# A nanobody against a TOBE domain-containing protein, mutation by mutation

Let's begin with the surface our binder covers. The target is a TOBE domain-containing protein from Dermacoccus, possibly just one domain of it, and the patch is built mostly from strands, with a few loop residues alongside. It offers a mixture of aromatic, aliphatic, polar and charged side chains.

Here is the target: MAGHSGFIGSPAMNLFEVPIKDGKVLLGTSSIPMPTSANPKANRVTLGIRPEDLAPADEGLKVDVVMVEELGADAYVYGKTQADGEEYQVMARVDGRRPPKKGDTIFFAPKTDHIHLFDVETGERVND

And here is the starting nanobody: QVQLQESGGGLVQAGGSLKLSCTASGLRFILYNMGWFRQIARKKREFVASIEMFDDKTNYLDSVKGRFIISRDDAKNTLYLQMNSLKPEDTAVYYCAAAPFNTLYKPGRDYDYWGQGTQVTVSS

A model of the two together, with the target as the first chain:
């Protein structure tokens, strides 16, 4: 990752710059409680969610699927989503037996006890 | 080993056209946001155009909009820049660059891999 800021190596992580409101991080239709140990310096945060911690759901983060990579037991779903007026590239690891298809629109819910929070300006972790 | 190799540069008269290519090896090209940058003599390298992975969303430097067309062929691991209506101020070394998957990707920022460049010279 030398030479360029912002890139996170393996394992991959989805990163969203999103608002904090009333002690919650807002992602799509999801409101994720901030851990009490978190100490953000602003009303926005970089929210990190690993691909395996985005689970298919009936609501949450709406993702337009643009590519699916089938790996047998697992599949990687690559797509586009909107959060806080910004478009994001997103990746999720799902069960490979009945994966979504290119062109589908599906929802993901984050595993709220597996989130990572980083300061927007410095990139330093703010939850432990 | 990741390598990006530009080709198609050369000398062309003002008003002419040129098509640059960039062939990538050592990476899964479809999983990269691609871009073209240029360095005009004695100036900082500047963003020219980008094309995102998957949906081919494009962005252009204002001064090249409508004249330059970026495209990609994922089956051939090749990035293109069609440059039309060339002007002397387009004279520069043109660089291909690749940015891996990143949910915070923005055009023109945080590219990890770079080519060696190809010279484009536009005469009056």
């Amino acid at each position: 990752m030398a030479g360029h800021s912002g890139f996170i190596g393996s394992p991959a992580m989805n990163l969203f710059e999103v608002p904090i409101k009333d002690g919650k991080v807002l992602l799509g239709t999801s409101s994720i409680p901030m851990p009490t140990s978190a100490n953000p310096k602003a009303n926005r945060v970089t929210l990190g969610i690993r691909p395996e911690d985005l689970a298919p759901a009936d609501e949450g983060l709406k993702v337009d699927v643009v590519m699916v990579e089938e790996l047998g037991a697992d599949a990687y779903v690559y797509g586009k989503t909107q959060a806080d007026g910004e478009e994001y590239q997103v990746m999720a690891r799902v069960d490979g037996r009945r994966p979504p298809k290119k062109g589908d629109t599906i929802f993901f819910a984050p595993k709220t006890d597996h989130i990572h929070l980083f300061d927007v300006e410095t990139g330093e972790r703010v939850n432990d | 080993q990741v390598q990006l190799q530009e080709s198609g540069g050369g000398l062309v008269q003002a008003g002419g056209s040129l098509k640059l290519s960039c062939t990538a090896s050592g990476l899964r090209f479809i999983l990269y946001n691609m871009g073209w940058f240029r360095q005009i003599a004695r100036k900082k390298r500047e963003f020219v155009a980008s094309i995102e992975m998957f949906d081919d969303k494009t962005n252009y430097l204002d001064s090249v909009k409508g004249r330059f067309i970026i495209s990609r062929d994922d089956a051939k691991n090749t990035l293109y820049l069609q440059m039309n209506s060339l002007k002397p101020e387009d004279t520069a070394v043109y660089y291909c660059a690749a940015a891996p998957f990143n949910t915070l990707y923005k055009p023109g920022r945080d590219y990890d891999y770079w080519g060696q460049g190809t010279q484009v010279t536009v005469s009056s």

Keep in mind that every structure and binding outcome here is a computer prediction, and none comes from an assay. Numbering runs sequentially along each chain, without an antibody numbering scheme. A script chooses the mutations, always in the nanobody, and each variant is made from and compared with the best design so far, which we call the baseline. Our first baseline, the starting nanobody, cannot be placed reliably on the target.

## M53→P and K106→A

We begin with M53→P in CDR2 and K106→A in CDR3, and computed binding goes up sharply. The nanobody now has a defined pose, yet P53 only grazes the target's Q89 and A106 makes no lasting contact, so their own contacts don't explain the gain. Proline restricts the backbone and may steady CDR2, but we cannot separate the two mutations. Both enter the baseline.

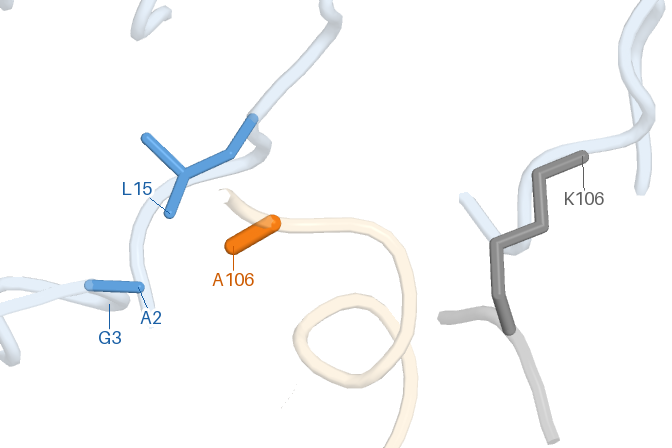
K106→A near target A2, G3 and L15, with the old binder laid onto the new pose, the old side chain in gray, the new one in orange and target residues in blue. Dashes in these pictures mark polar contacts in a single prediction; the text goes by what most predictions agree on, which may be fewer bonds.

## R28→Y and A106→F

With R28→Y in CDR1 and A106→F in CDR3, computed binding goes down. R28 forms a salt bridge with the target's E69, which the uncharged tyrosine hardly reaches. Meanwhile, F106 gains a contact against the target's Y88. Perhaps that aromatic contact is too little to repay the lost charge pair, though either mutation could be responsible. We keep the baseline.

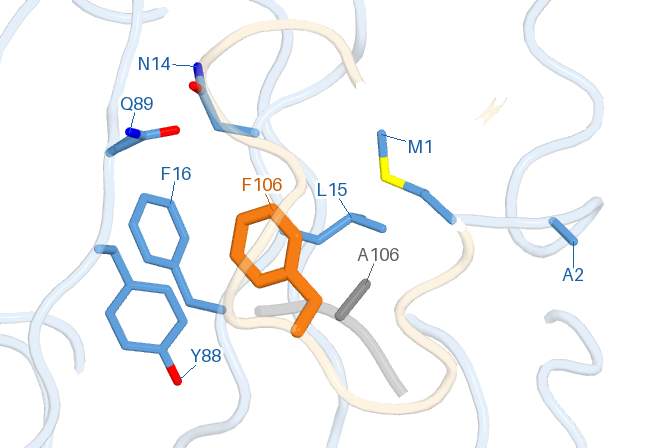
A106→F, with target residues including N14, L15, F16, Y88 and Q89.

## Y32→D, D56→G and A106→R

Now take Y32→D in CDR1, D56→G in CDR2 and A106→R in CDR3. Computed binding goes up. Positions 32 and 56 have no stable target contact before or after, whereas R106, long and positive, reaches the target's E86 for a salt bridge that alanine cannot make.

The pose also moves. The nanobody's N102 gives up hydrogen bonds to target N14 and the A12 backbone, along with its contact with V90. Its neighbor T103 settles against target N14 and L15 and hydrogen-bonds to the L15 backbone. The salt bridge and the reseated loop are both plausible contributors, and all three mutations carry forward.

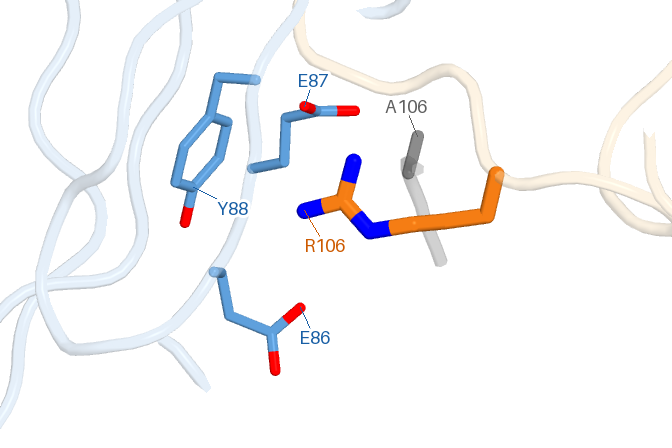
A106→R beside target E86, E87 and Y88, with the old binder laid onto the new pose.

## T103→K and Y113→L

Computed binding goes down when we combine T103→K and Y113→L, both in CDR3. Look at what T103 does in the baseline: it nestles among the target's N14, L15, F16, Y88 and V90, and hydrogen-bonds to the backbones of L15 and Q89. Lysine only skims target M13 and L15, which suggests that a long, charged chain fits this snug site poorly.

L113 rests against target F7, where tyrosine just brushed G6. As the pose shifts, the nanobody's N102 and L104 find new contacts, but its E52 loses a hydrogen bond to target Q89, and its F101 leaves target V66 and G79. Neither mutation is kept.

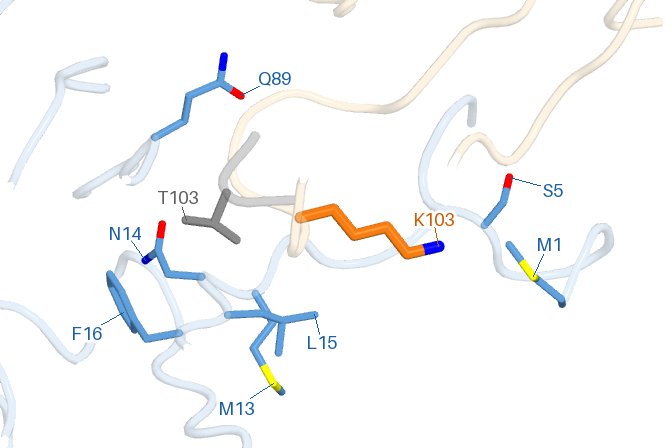
T103→K, with target residues including M13, N14, L15, F16 and Q89.

## R28→E, L104→I and Y113→L

Putting R28→E in CDR1 together with L104→I and Y113→L in CDR3 sends computed binding down steeply. Position 28 now carries the same charge as its former partner, target E69, and ends up loosely beside the target's N-terminus. I104 keeps leucine's contact with target L15 but loses the one with H4.

In the altered pose, the nanobody's L113 leans on that histidine and its D32 hydrogen-bonds to it, while its F101 again leaves target G79. Charge repulsion may contribute, but the change of pose makes blame hard to assign. The baseline stands.

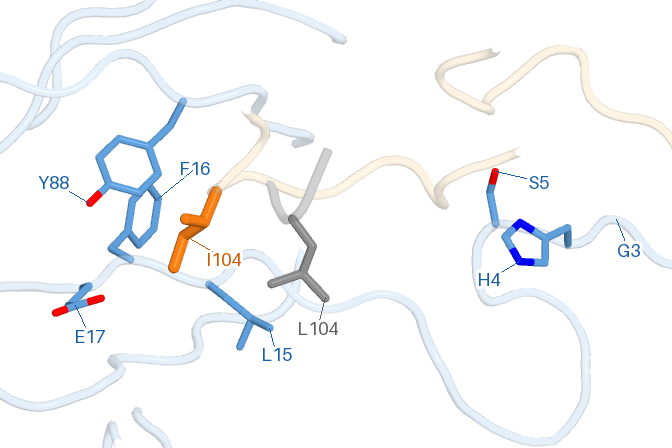
L104→I, with target residues including H4, L15, F16 and Y88.

## R28→N and L104→R

R28→N and L104→R leave computed binding about level. Asparagine makes no persistent contact, so the bridge to target E69 is gone. R104 no longer lies against target H4 but stays on L15, as arginine's long hydrocarbon stem allows. Either the E69 bridge is dispensable here or R104 compensates, so losing it cannot be our whole explanation for the earlier drops. We carry neither mutation forward.

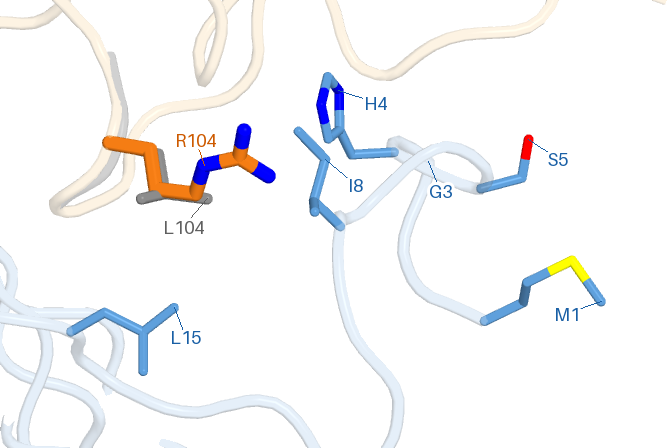
L104→R, with target residues including H4, S5, I8 and L15.

## N102→G and R106→K

For N102→G and R106→K in CDR3, computed binding is essentially unchanged. Position 102 hydrogen-bonds to target Q89 through its backbone, and glycine does that without a side chain. K106 trades arginine's salt bridge for glancing contact with target E86, E87 and Y88. That loss may be cheap, or glycine may offset it. The baseline stays as it is.

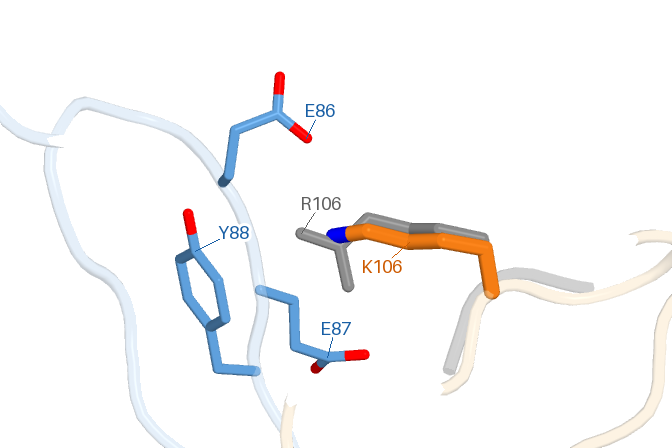
R106→K beside target E86, E87 and Y88.

## R28→L, F54→W and D55→N

Here we have R28→L in CDR1 with F54→W and D55→N in CDR2, and computed binding goes down a long way. No dependable pose remains, so we can only reason from the old contacts. R28 pairs with target E69, D55 pairs with target K80, and F54 lies against target V66, M67 and Y78. The mutations remove both charges and enlarge the ring, which may be too bulky for that hydrophobic patch. We discard all three.

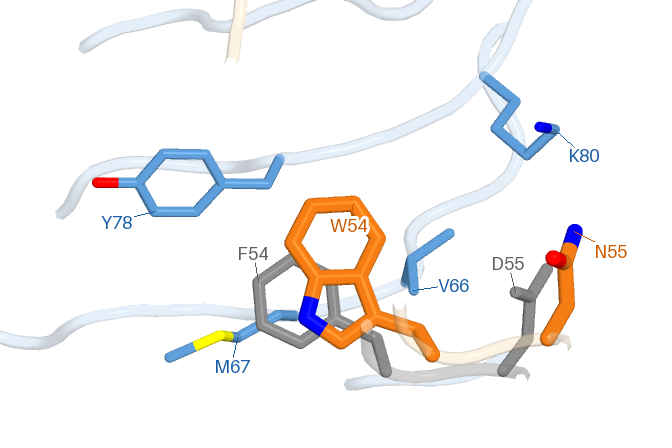
F54→W and D55→N, with target V66, M67, Y78 and K80.

## R28→K, D55→A and R106→K

A large drop in computed binding follows R28→K, D55→A and R106→K. Both lysines keep their salt bridges, to target E69 and E86 respectively, while A55 loses the bridge to target K80. The nanobody's L31 gains contact with target M67, but its E52, F54 and T103 lose interactions with target Q89, Y78 and L15, respectively.

I would suspect the missing aspartate, since both variants lacking it fare poorly, although neither changes it alone. The baseline is retained.

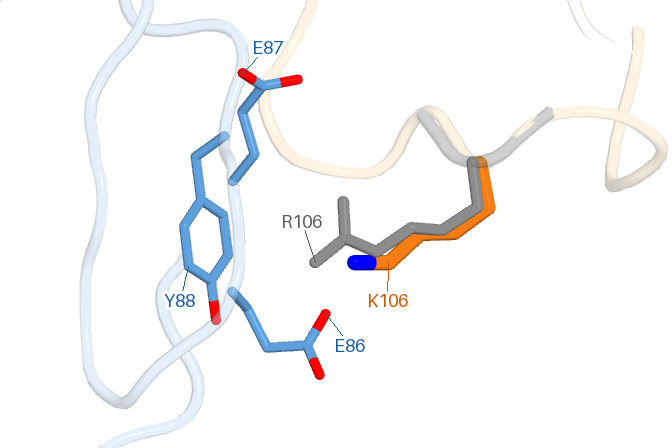
R106→K and the target's E86, E87 and Y88.

## K57→H and Y113→T

With K57→H in CDR2 and Y113→T in CDR3, computed binding goes down. K57 makes a salt bridge with target E87. Histidine, shorter and mostly neutral, manages only a faint contact with target K80. T113 touches and hydrogen-bonds to target H4, but the pose shifts, parting the nanobody's E52 from target Q89 and its F101 from target G79. The new contact with H4 seems a poor exchange for these losses, and we leave both mutations behind.

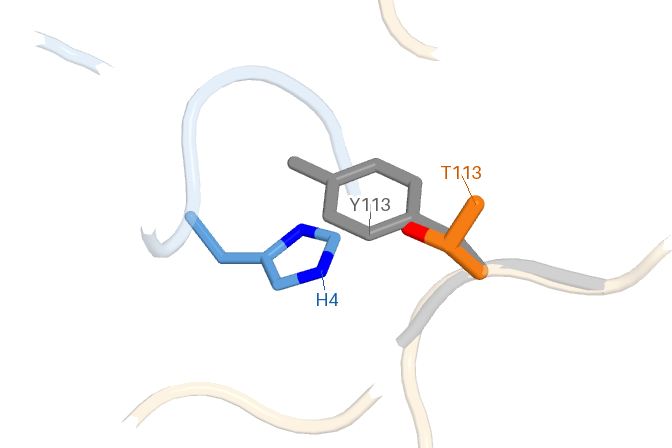
Y113→T beside target H4, with the old binder laid onto the new pose.

## A99→K, N102→G and L104→R

Three CDR3 mutations, A99→K, N102→G and L104→R, make computed binding go up. Like the alanine before it, K99 has no regular partner on the target. G102 preserves the backbone hydrogen bond to target Q89, and R104 keeps target L15 while releasing H4. The nanobody's R106 now also lies against target Y88.

We have seen G102 and R104 separately in variants that came out level, in different company. Together with K99 they may shape the loop more favorably, but the contacts single out no cause. This becomes the baseline.

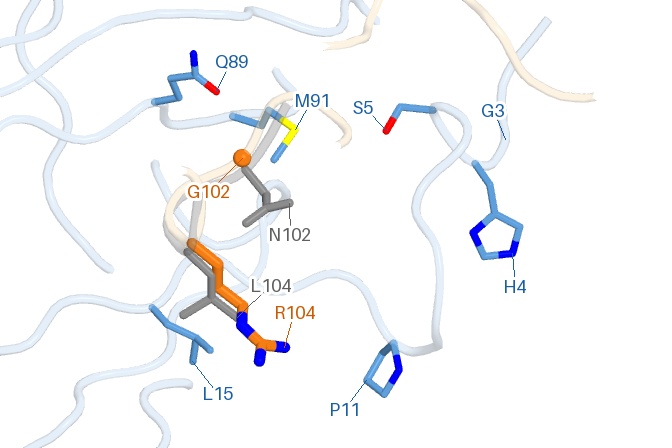
L104→R and N102→G, with target residues including H4, L15, Q89 and M91.

## P100→G, G102→N and R106→K

Computed binding goes down markedly with P100→G, G102→N and R106→K in CDR3. Neither proline nor glycine at position 100 holds a target contact. N102 loses the hydrogen bond to target Q89, and K106 keeps only a trace of contact with target E86, letting go of Y88.

The pose changes too. The nanobody's K57 loses its bridge to target E87, though its E52 escapes that like charge. Its F101 exchanges target V66 for V90, and its R104 picks up target Y88. Since N102 and K106 have each been tolerated before, a loop loosened by losing proline is a reasonable guess. The baseline holds.

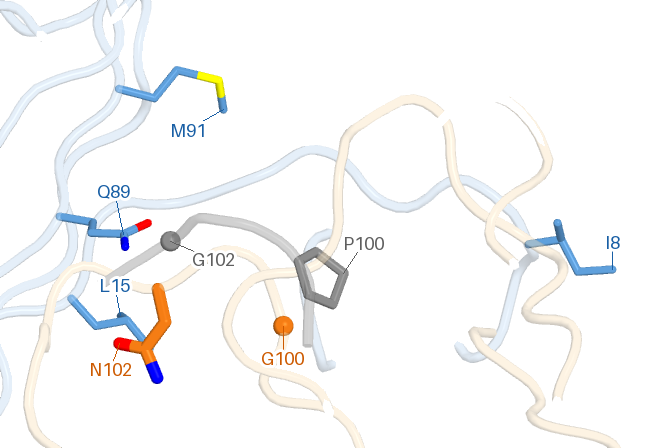
G102→N and P100→G, with target I8, L15, Q89 and M91.

## G102→D and T103→D

Next come G102→D and T103→D, and computed binding goes down heavily. The nanobody can no longer be positioned with any certainty. In the baseline, these residues supply hydrogen bonds to target Q89 and L15, and T103 fills a largely hydrophobic site. Burying adjacent negative charges there would probably be costly. Neither is adopted.

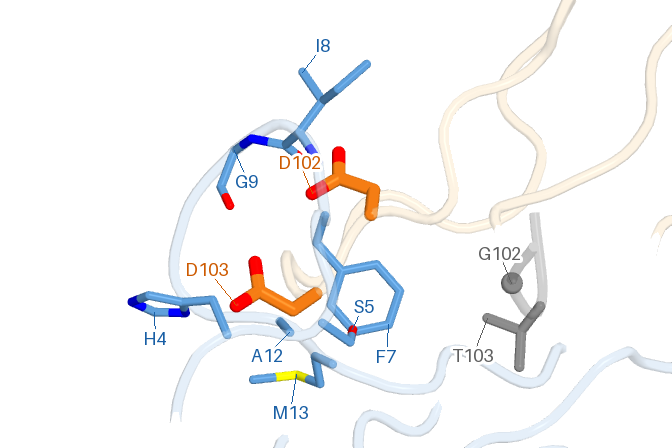
T103→D and G102→D laid onto the earlier design's pose, with target residues including F7, I8, A12 and M13.

## R28→L, G102→D and Y113→F

The combination of R28→L, G102→D and Y113→F takes computed binding far down. L28 abandons target E69 for M1, G3 and H4. D102 keeps the backbone hydrogen bond to target Q89, and position 113 has no sustained contact with either ring.

In the shifted pose, the nanobody's T103 gains hydrogen bonds to the backbones of target M13 and L15. However, its N33 and E52 both lose their hydrogen bonds to target Q89, and its F54 leaves target Y78. Keeping the bond at position 102 apparently does not secure the rest of the interface. We stay with the baseline.

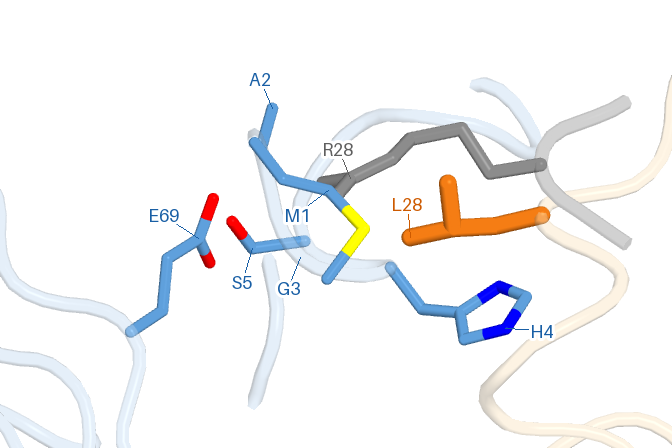
R28→L, with target residues including M1, G3, H4 and E69.

## G102→E, R104→I and Y105→I

With G102→E, R104→I and Y105→I in CDR3, computed binding goes down drastically. There is no trustworthy pose to inspect. In the baseline, G102 and Y105 engage target Q89, and R104 covers target L15. An acid at 102 again accompanies a large loss, and two β-branched isoleucines may also constrain the loop, but these explanations remain entangled. The variant is set aside.

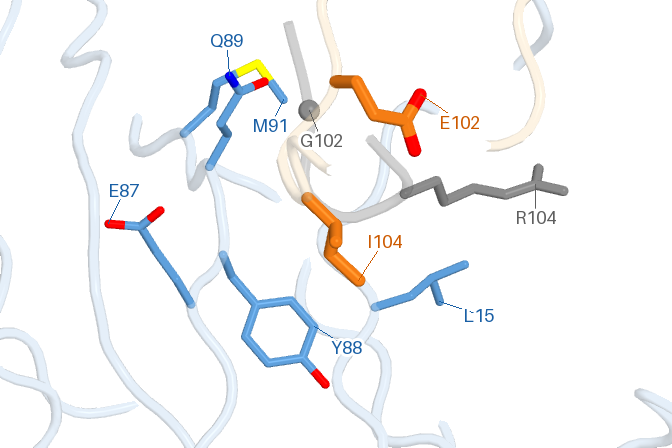
R104→I and G102→E laid onto the earlier design's pose, with target L15, E87, Y88, Q89 and M91.

## The resulting design

Our best design is the baseline established by A99→K, N102→G and L104→R. Relative to the start, it also carries Y32→D, M53→P, D56→G and K106→R. Its computed binding is far higher, and its interface is predicted with confidence.

Here is its sequence: QVQLQESGGGLVQAGGSLKLSCTASGLRFILDNMGWFRQIARKKREFVASIEPFDGKTNYLDSVKGRFIISRDDAKNTLYLQMNSLKPEDTAVYYCAAKPFGTRYRPGRDYDYWGQGTQVTVSS

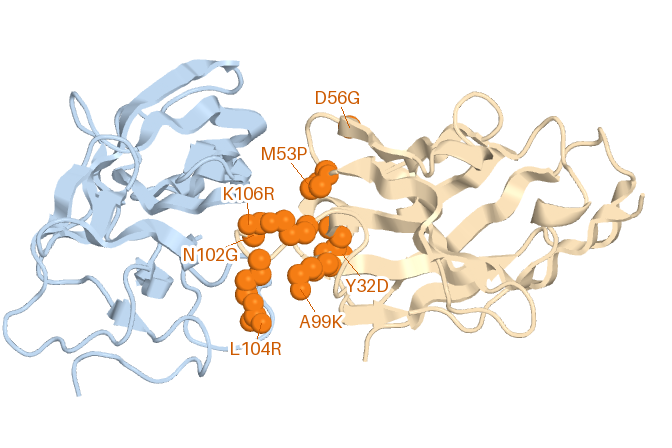
The whole final complex, with the target in pale blue, the binder in pale orange and the side chains that differ from the start as orange spheres.

## What this target wants

So what do the predictions favor? At the center, they favor a close-fitting CDR3. The nanobody's F101 lays an aromatic ring against target V66, Y78, G79, Q89 and M91. Position 102 needs only its backbone to bond with target Q89, so glycine serves, while small, uncharged T103 fits among target N14, L15, F16, Y88 and V90. R104 lends its long side chain to target L15. Target Q89 is a hub, also receiving hydrogen bonds from the nanobody's N33 and E52 and contact from its Y105.

Beside this, the nanobody's L31 and F54 provide hydrophobic cover for target Y78, with F54 extending to V66 and M67. Around the edge, the predictions favor complementary charges: acidic E52 and D55 for target K80, and basic K57 and R106 for target E87 and E86. The nanobody's R28 pairs with target E69, though that bridge and the one to E86 can each be lost in a variant that comes out level.

Because the mutations come in groups, the cautions are inferences. The predictions argue against acids at nanobody position 102, either charge at 103, removing the charge at 55 or 57, and replacing P100 with glycine. They also favor leaving Y113 alone, since every variant that changes it shifts the pose and lowers computed binding. Above all, they discourage gaining contacts with the target's N-terminal segment at the expense of the fit across its strands.